Designing a minibinder for a bacterial DUF2007 protein

Our target is a bacterial DUF2007 domain-containing protein, or possibly one domain of it: MNEETNEETVELIAVQGEVEASVIKGLLGSAGIMAIMKSDVVQGVTPITVDGLGVVKVFVKQGDLERARELIEEYRRGE

We start from this 93-residue minibinder: NSVKEDIRTAYKMLRLVKKLQKLQKKNEVEKITEKDIEKVKEFAEFLFEKGQIYIIEALLRKMKRMYKQSGGKHKLILEAIKALEKLLKKAAQ

Here is the predicted structure of the unmutated complex.
């Protein structure tokens, strides 16, 4: 079975800009959780390319969601 | 443990990035301090050690956008850009 091809991904968090999203993806990856970054784009305009301040959503497999939430819990509480 | 320290480091980096975003939104890039730039360099070296090259690339793009916003005037941002480019050249060898 190829679990990295699981099509059941769910949104974990939405953040501002690609650097935040990339750091979160890297954090999840170091814990063995695969994550996908998706921009919340309108056709013809990509928020990531506009001053780098657009929303980027991070998705994980549904089975990883609770583990992923625990990993970022301290960051969310510190907001 | 090593994972705990990586998590703590990631949170420090996210806090720095949020500060930089606020300054960018307010058009106050001149308030970026020498200490902020040292943190950018430290995070970049940490990321290089961890093989997280794509994050360094994203950070470089952010620094370039902020440098443009400053009108090409802020030496501290340029210093960070040069440090990040040096690490990326090293990674490409």
């Amino acid at each position: 079975m190829n679990e990295e091809t699981n099509e059941e991904t769910v949104e974990l968090i939405a953040v501002q800009g690609e650097v935040e999203a990339s750091v979160i993806k890297g954090l999840l990856g170091s814990a063995g959780i695969m994550a996908i970054m998706k921009s919340d784009v309108v056709q013809g305009v990509t928020p990531i390319t506009v001053d780098g301040l657009g929303v980027v959503k991070v998705f994980v497999k549904q089975g990883d969601l609770e583990r992923a939430r625990e990993l970022i819990e301290e960051y969310r509480r510190g907001e | 443990n090593s994972v705990k320290e990586d998590i703590r480091t990631a949170y420090k980096m996210l806090r720095l990035v949020k500060k930089l975003q606020k300054l960018q939104k307010k058009n106050e890039v001149e308030k970026i301090t020498e200490k902020d730039i040292e943190k950018v360099k430290e995070f970049a070296e940490f990321l290089f050690e961890k093989g997280q090259i794509y994050i360094i690339e994203a950070l470089l793009r952010k620094m370039k956008r902020m440098y443009k916003q400053s009108g090409g005037k802020h030496k501290l941002i340029l210093e960070a850009i040069k440090a990040l480019e040096k690490l990326l050249k090293k990674a490409a060898q």

Every structure and every change in binding that follows is computed rather than measured.

The site centers on a target helix with hydrophobic V19, V23, I24 and L27 alongside acidic E18 and E20. A second target helix adds L71, E74 and Y75, and a loop supplies V50 through L53. The binder lays its first helix across both target helices and reaches that loop, while its third helix meets target residues including E18, V19 and S22. This design is the current lead until a variant beats it.

We begin with L14→F in the binder's first helix, where leucine nestles among target E20, V23, I24 and Y75. The replacement is predicted to be highly detrimental to binding. No reliable bound arrangement emerges, perhaps because the aromatic ring is too bulky for the space. We keep leucine.

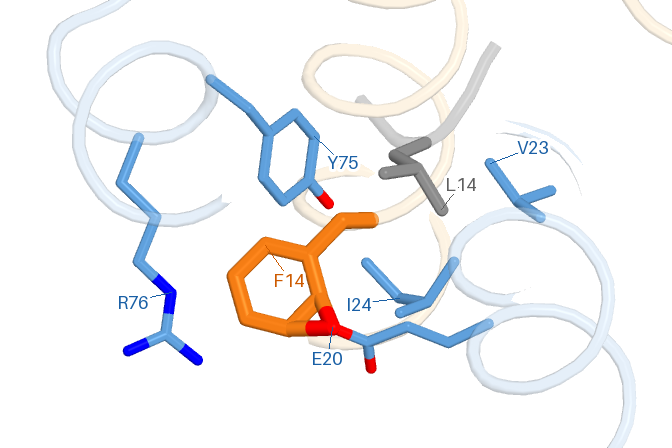
L14→F is shown with the old side chain in gray, the new one in orange, and target E20, V23, I24, Y75 and R76 in blue. Dashes in these pictures mark polar contacts in a single prediction; the text goes by what most predictions agree on, which may be fewer bonds.

Next is A58→V in the third helix, where alanine lies against target E18 and V19. Once it is made, the modelled interaction is severely undermined, and the binder has no convincing placement. The helices probably approach too closely here to admit a branched side chain, so alanine stays.

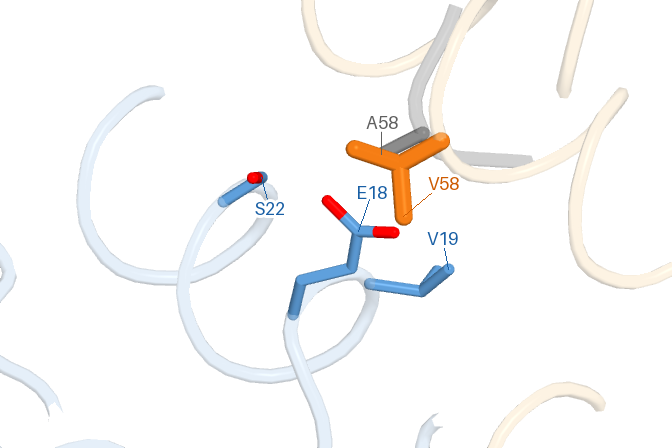
A58→V is overlaid on the earlier design's pose, with target E18, V19 and S22.

Now consider R15→E + R61→Y. R15, in the first helix, grazes target G78, while R61, in the third, forms a salt bridge with target E18. Predicted affinity is sharply reduced, and no dependable complex appears. Removing two positive charges and adding a negative one may suit this acidic site poorly, though we cannot separate the replacements. Both are dropped.

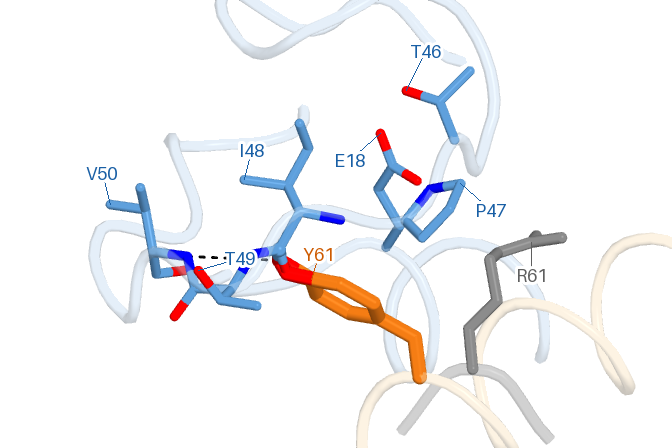
R61→Y is shown with target E18, T46, P47, I48, T49 and V50.

In K18→Y + Y54→T, the first-helix lysine touches target E20 and Y75 and pairs with E79, while the third-helix tyrosine rests on target S22 and K25. The pair is predicted to be very harmful to binding. The new tyrosine hydrogen-bonds to target E20, but the salt bridge is gone and the threonine scarcely reaches target S22. The binder also shifts, and its Y11 loses contact with target E74 and the backbone of L71. Lost charge pairing or lost packing could be responsible, and we keep neither change.

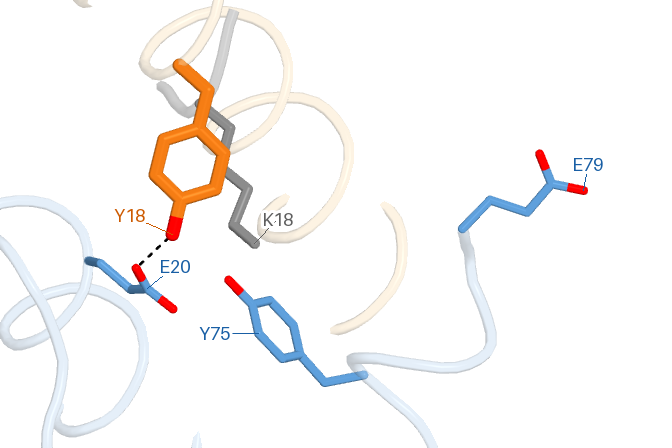
K18→Y is shown with target E20, Y75 and E79.

L14→E returns to the leucine among target E20, V23, I24 and Y75. Once it is made, the computed interaction is greatly weakened, with no trustworthy placement. Burying a carboxylate beside target E20 is probably costly. Together with the phenylalanine result, this suggests that the position needs both hydrophobicity and a leucine-like shape.

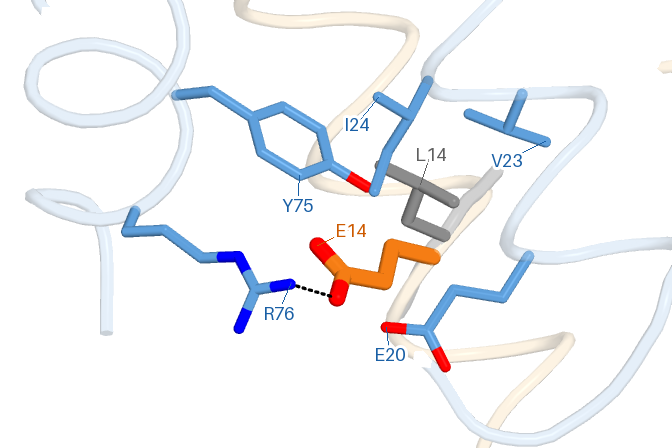
L14→E is shown with target E20, V23, I24, Y75 and R76.

Next door, M13→R replaces a methionine that leans on target V23. Predicted affinity is reduced. Arginine finds no lasting contact, plausibly because its charged end is a poor partner for valine. The starting design remains the current lead.

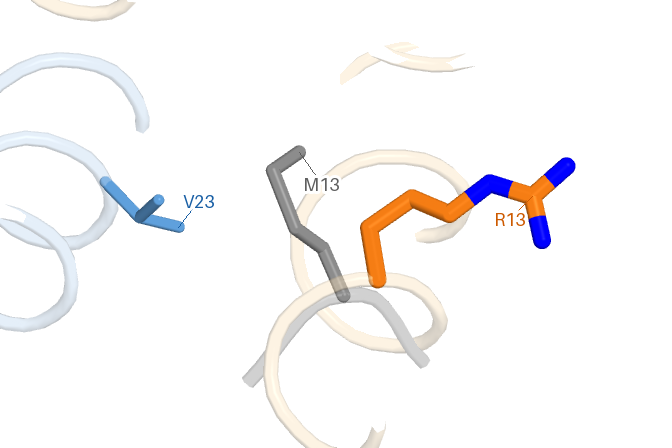
M13→R is shown with target V23.

T9→I changes a first-helix threonine that has no sustained contact with the target. Applied to this binder, it is predicted to benefit binding, and the variant becomes the current lead. Isoleucine has no sustained contact either, so contacts do not explain the gain. It may steady the helix, since isoleucine generally suits helices better than threonine does.

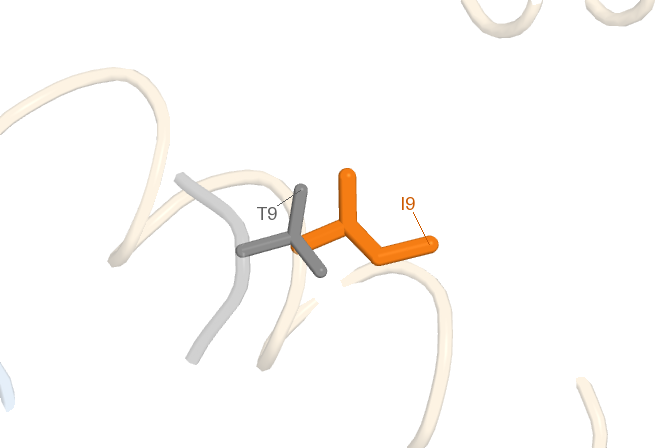
T9→I is shown with no target residue near enough to draw.

In the third helix, R65→F replaces an arginine that forms a salt bridge with target E18 and lies against D51 and G52. Once it is made, the modelled interaction is about as strong as in the current lead. The ring settles against target V50 and D51, so new packing may offset the lost charge pair. We retain arginine.

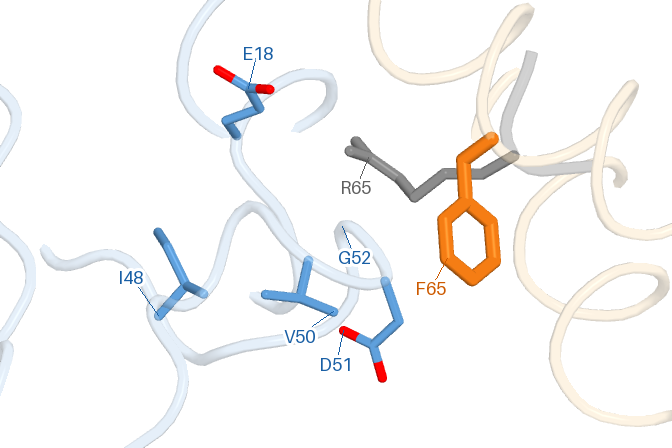
R65→F is shown with target E18, I48, V50, D51 and G52.

Back in the first helix, M13→Y + R15→K changes the methionine on target V23 and an arginine that now brushes target Y75. Predicted affinity falls. Neither new residue holds a contact. Some contacts appear elsewhere, but binder L14 loses target V23, and binder Y11 loses target L27 and its hydrogen bond to L71. The earlier M13→R result makes the loss of methionine a plausible cause, though lysine may contribute. We discard both.

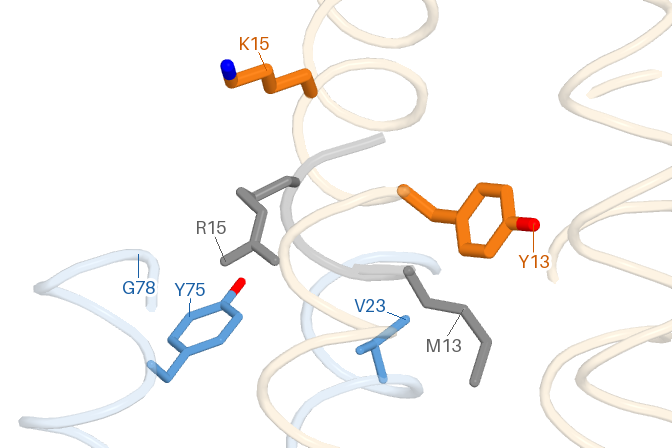
M13→Y + R15→K is shown with target V23, Y75 and G78.

A10→T + K62→Q alters a first-helix alanine against target L27 and a third-helix lysine against target V19. The pair is predicted to be beneficial for binding, and both join I9 in the current lead. Each new residue keeps its predecessor's partner. Binder I7 now reaches target L71, binder L59 reaches target V19, and binder Q21 hydrogen-bonds to the backbone of target E20, while binder A58 and R65 give up some packing. The helices may be seating more snugly, but neither replacement can claim the credit alone.

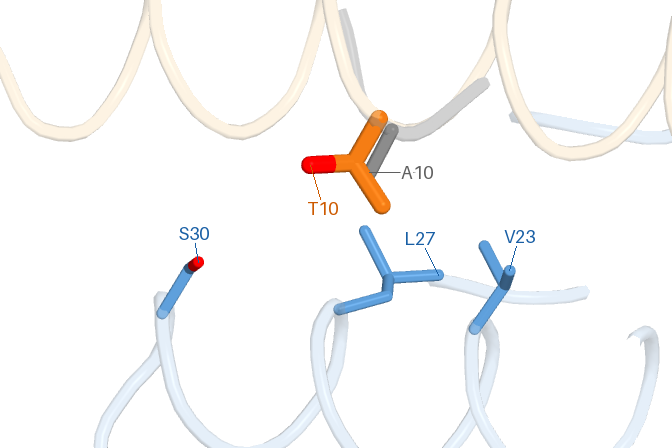
A10→T is shown with target V23, L27 and S30.

L47→A shortens a second-helix leucine with no persistent target contact. Once it is made, the predicted interaction is strengthened, and we carry it into the current lead. Alanine does not engage the target either. An adjustment in how the binder's own helices pack is possible, but the contacts offer no explanation.

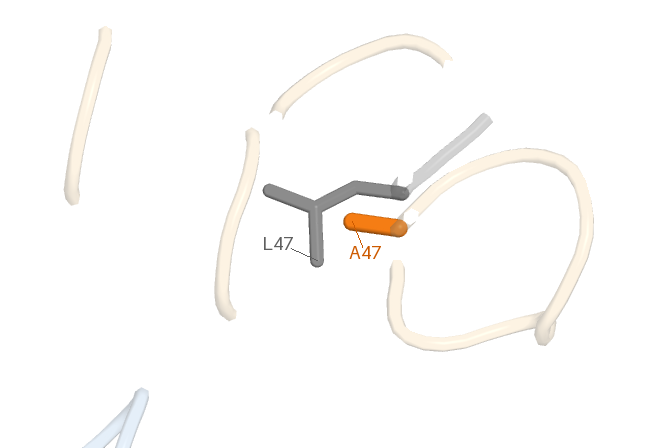
L47→A is shown with no target residue in drawing range.

Also in the second helix, E42→K reverses the charge of a residue with no regular target partner. Expected affinity is essentially unchanged. Lysine finds no partner either, suggesting that positive charge at this spot does little for the acidic site. Glutamate stays.

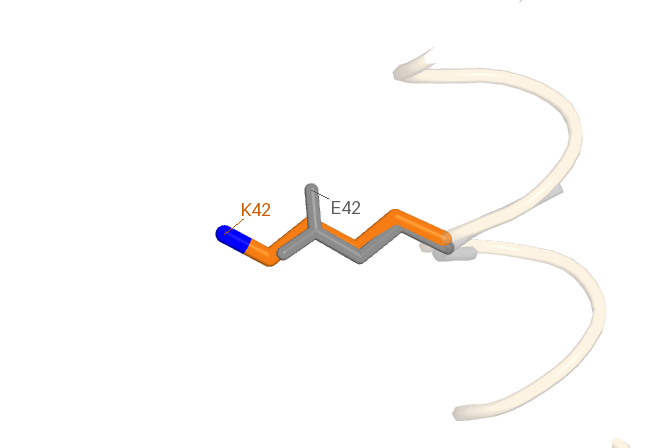
E42→K is shown with no target residue close enough to include.

M13→W puts tryptophan in place of the first-helix methionine on target V23. This is predicted to be strongly detrimental to binding. Tryptophan makes no stable contact, and although binder F43 gains target V23, binder I55 loses it. Arginine, tyrosine and tryptophan all fail to keep methionine's contact, which suggests that a slim, flexible, nonpolar chain fits best. We keep methionine.

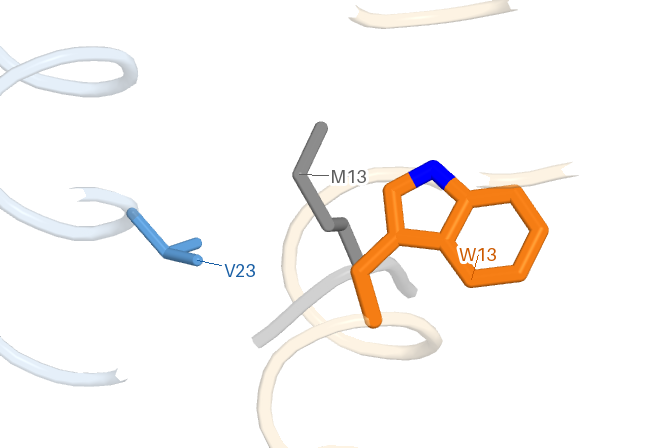
M13→W is shown with target V23.

Farther along the first helix, K25→Y replaces a binder lysine resting on target L53. Once it is made, the computed interaction is preserved at about the level of the current lead. Tyrosine rests on the same leucine, so either a ring or lysine's hydrocarbon stem seems to serve. The replacement is not carried forward.

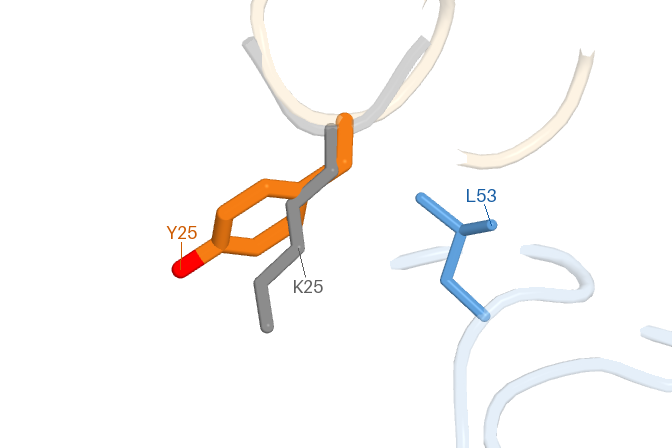
Binder K25→Y is shown with target L53.

Now take Y11→A + R61→H. The first-helix tyrosine lies against target L27, E74 and Y75 and hydrogen-bonds to the backbone of L71, while the arginine pairs with target E18. Predicted affinity is greatly reduced. Alanine only skims target Y75, G78 and E79, and histidine meets target E18 through packing and a hydrogen bond instead of a salt bridge. Binder I7 picks up target E74 and Y75, but binder L14 loses target I24. The missing ring, the missing charge or both could account for the decline, and neither replacement is kept.

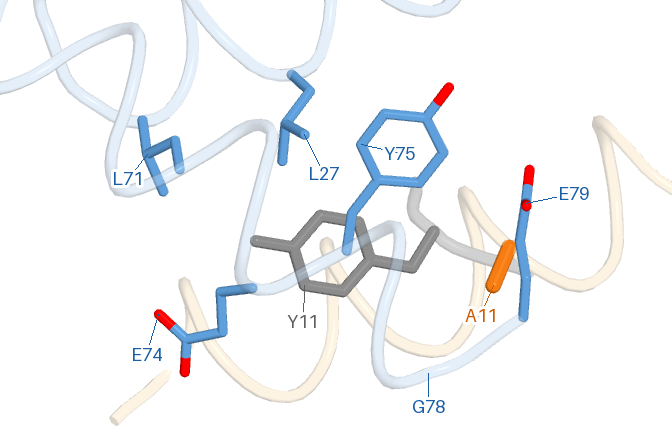
Y11→A is shown with target L27, L71, E74, Y75, G78 and E79.

V3→P + E30→D changes a valine at the start of the first helix, lightly touching target S30, and a binder loop glutamate with no lasting target contact. The pair is predicted to be roughly neutral for binding. Proline touches target S30 just as lightly, and aspartate stays unengaged, so both positions seem peripheral. The current lead stands.

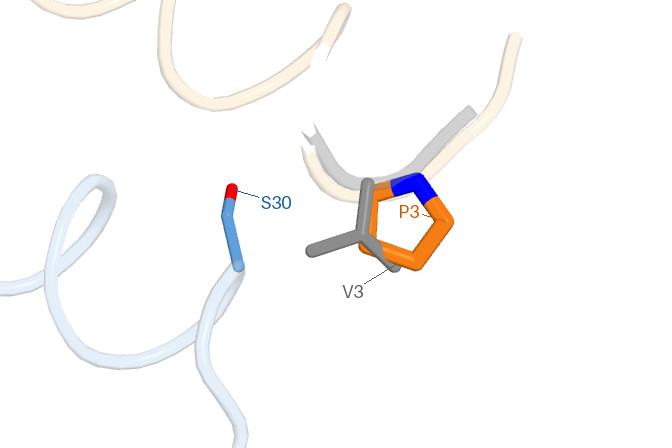
V3→P is shown with target S30.

The best design overall carries T9→I + A10→T + L47→A + K62→Q. It has a confidently modelled interface and is predicted to bind far better than the start.

Here is its sequence: NSVKEDIRITYKMLRLVKKLQKLQKKNEVEKITEKDIEKVKEFAEFAFEKGQIYIIEALLRQMKRMYKQSGGKHKLILEAIKALEKLLKKAAQ

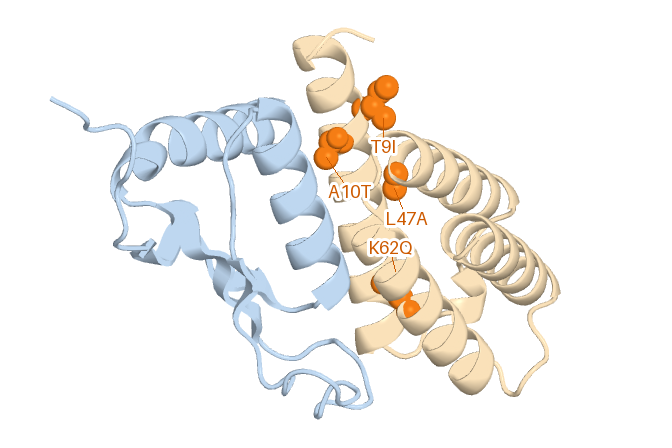
The final complex shows the target in pale blue and the binder in pale orange, with side chains that differ from the start as orange spheres.

So what does this target want? The predictions favor closely fitted nonpolar side chains over its hydrophobic helix face: binder L14 among target V23, I24 and Y75, flexible M13 on target V23, and small A58 against target V19. They also favor binder T10 and Q62 as a pair, on target L27 and V19, and I9 and A47 away from direct contact.

Around that center, the preferred models keep binder Y11 and Y54 as aromatic contacts, and K18 and R61 as positive partners for target E79 and E18, although these were changed only in pairs. Binder positions 25 and 65, by the target loop, tolerate aromatic rings. What the predictions advise against is an aromatic ring or a charge at binder positions 13 and 14, branching at 58, and stripping away the surrounding tyrosines and salt bridges together.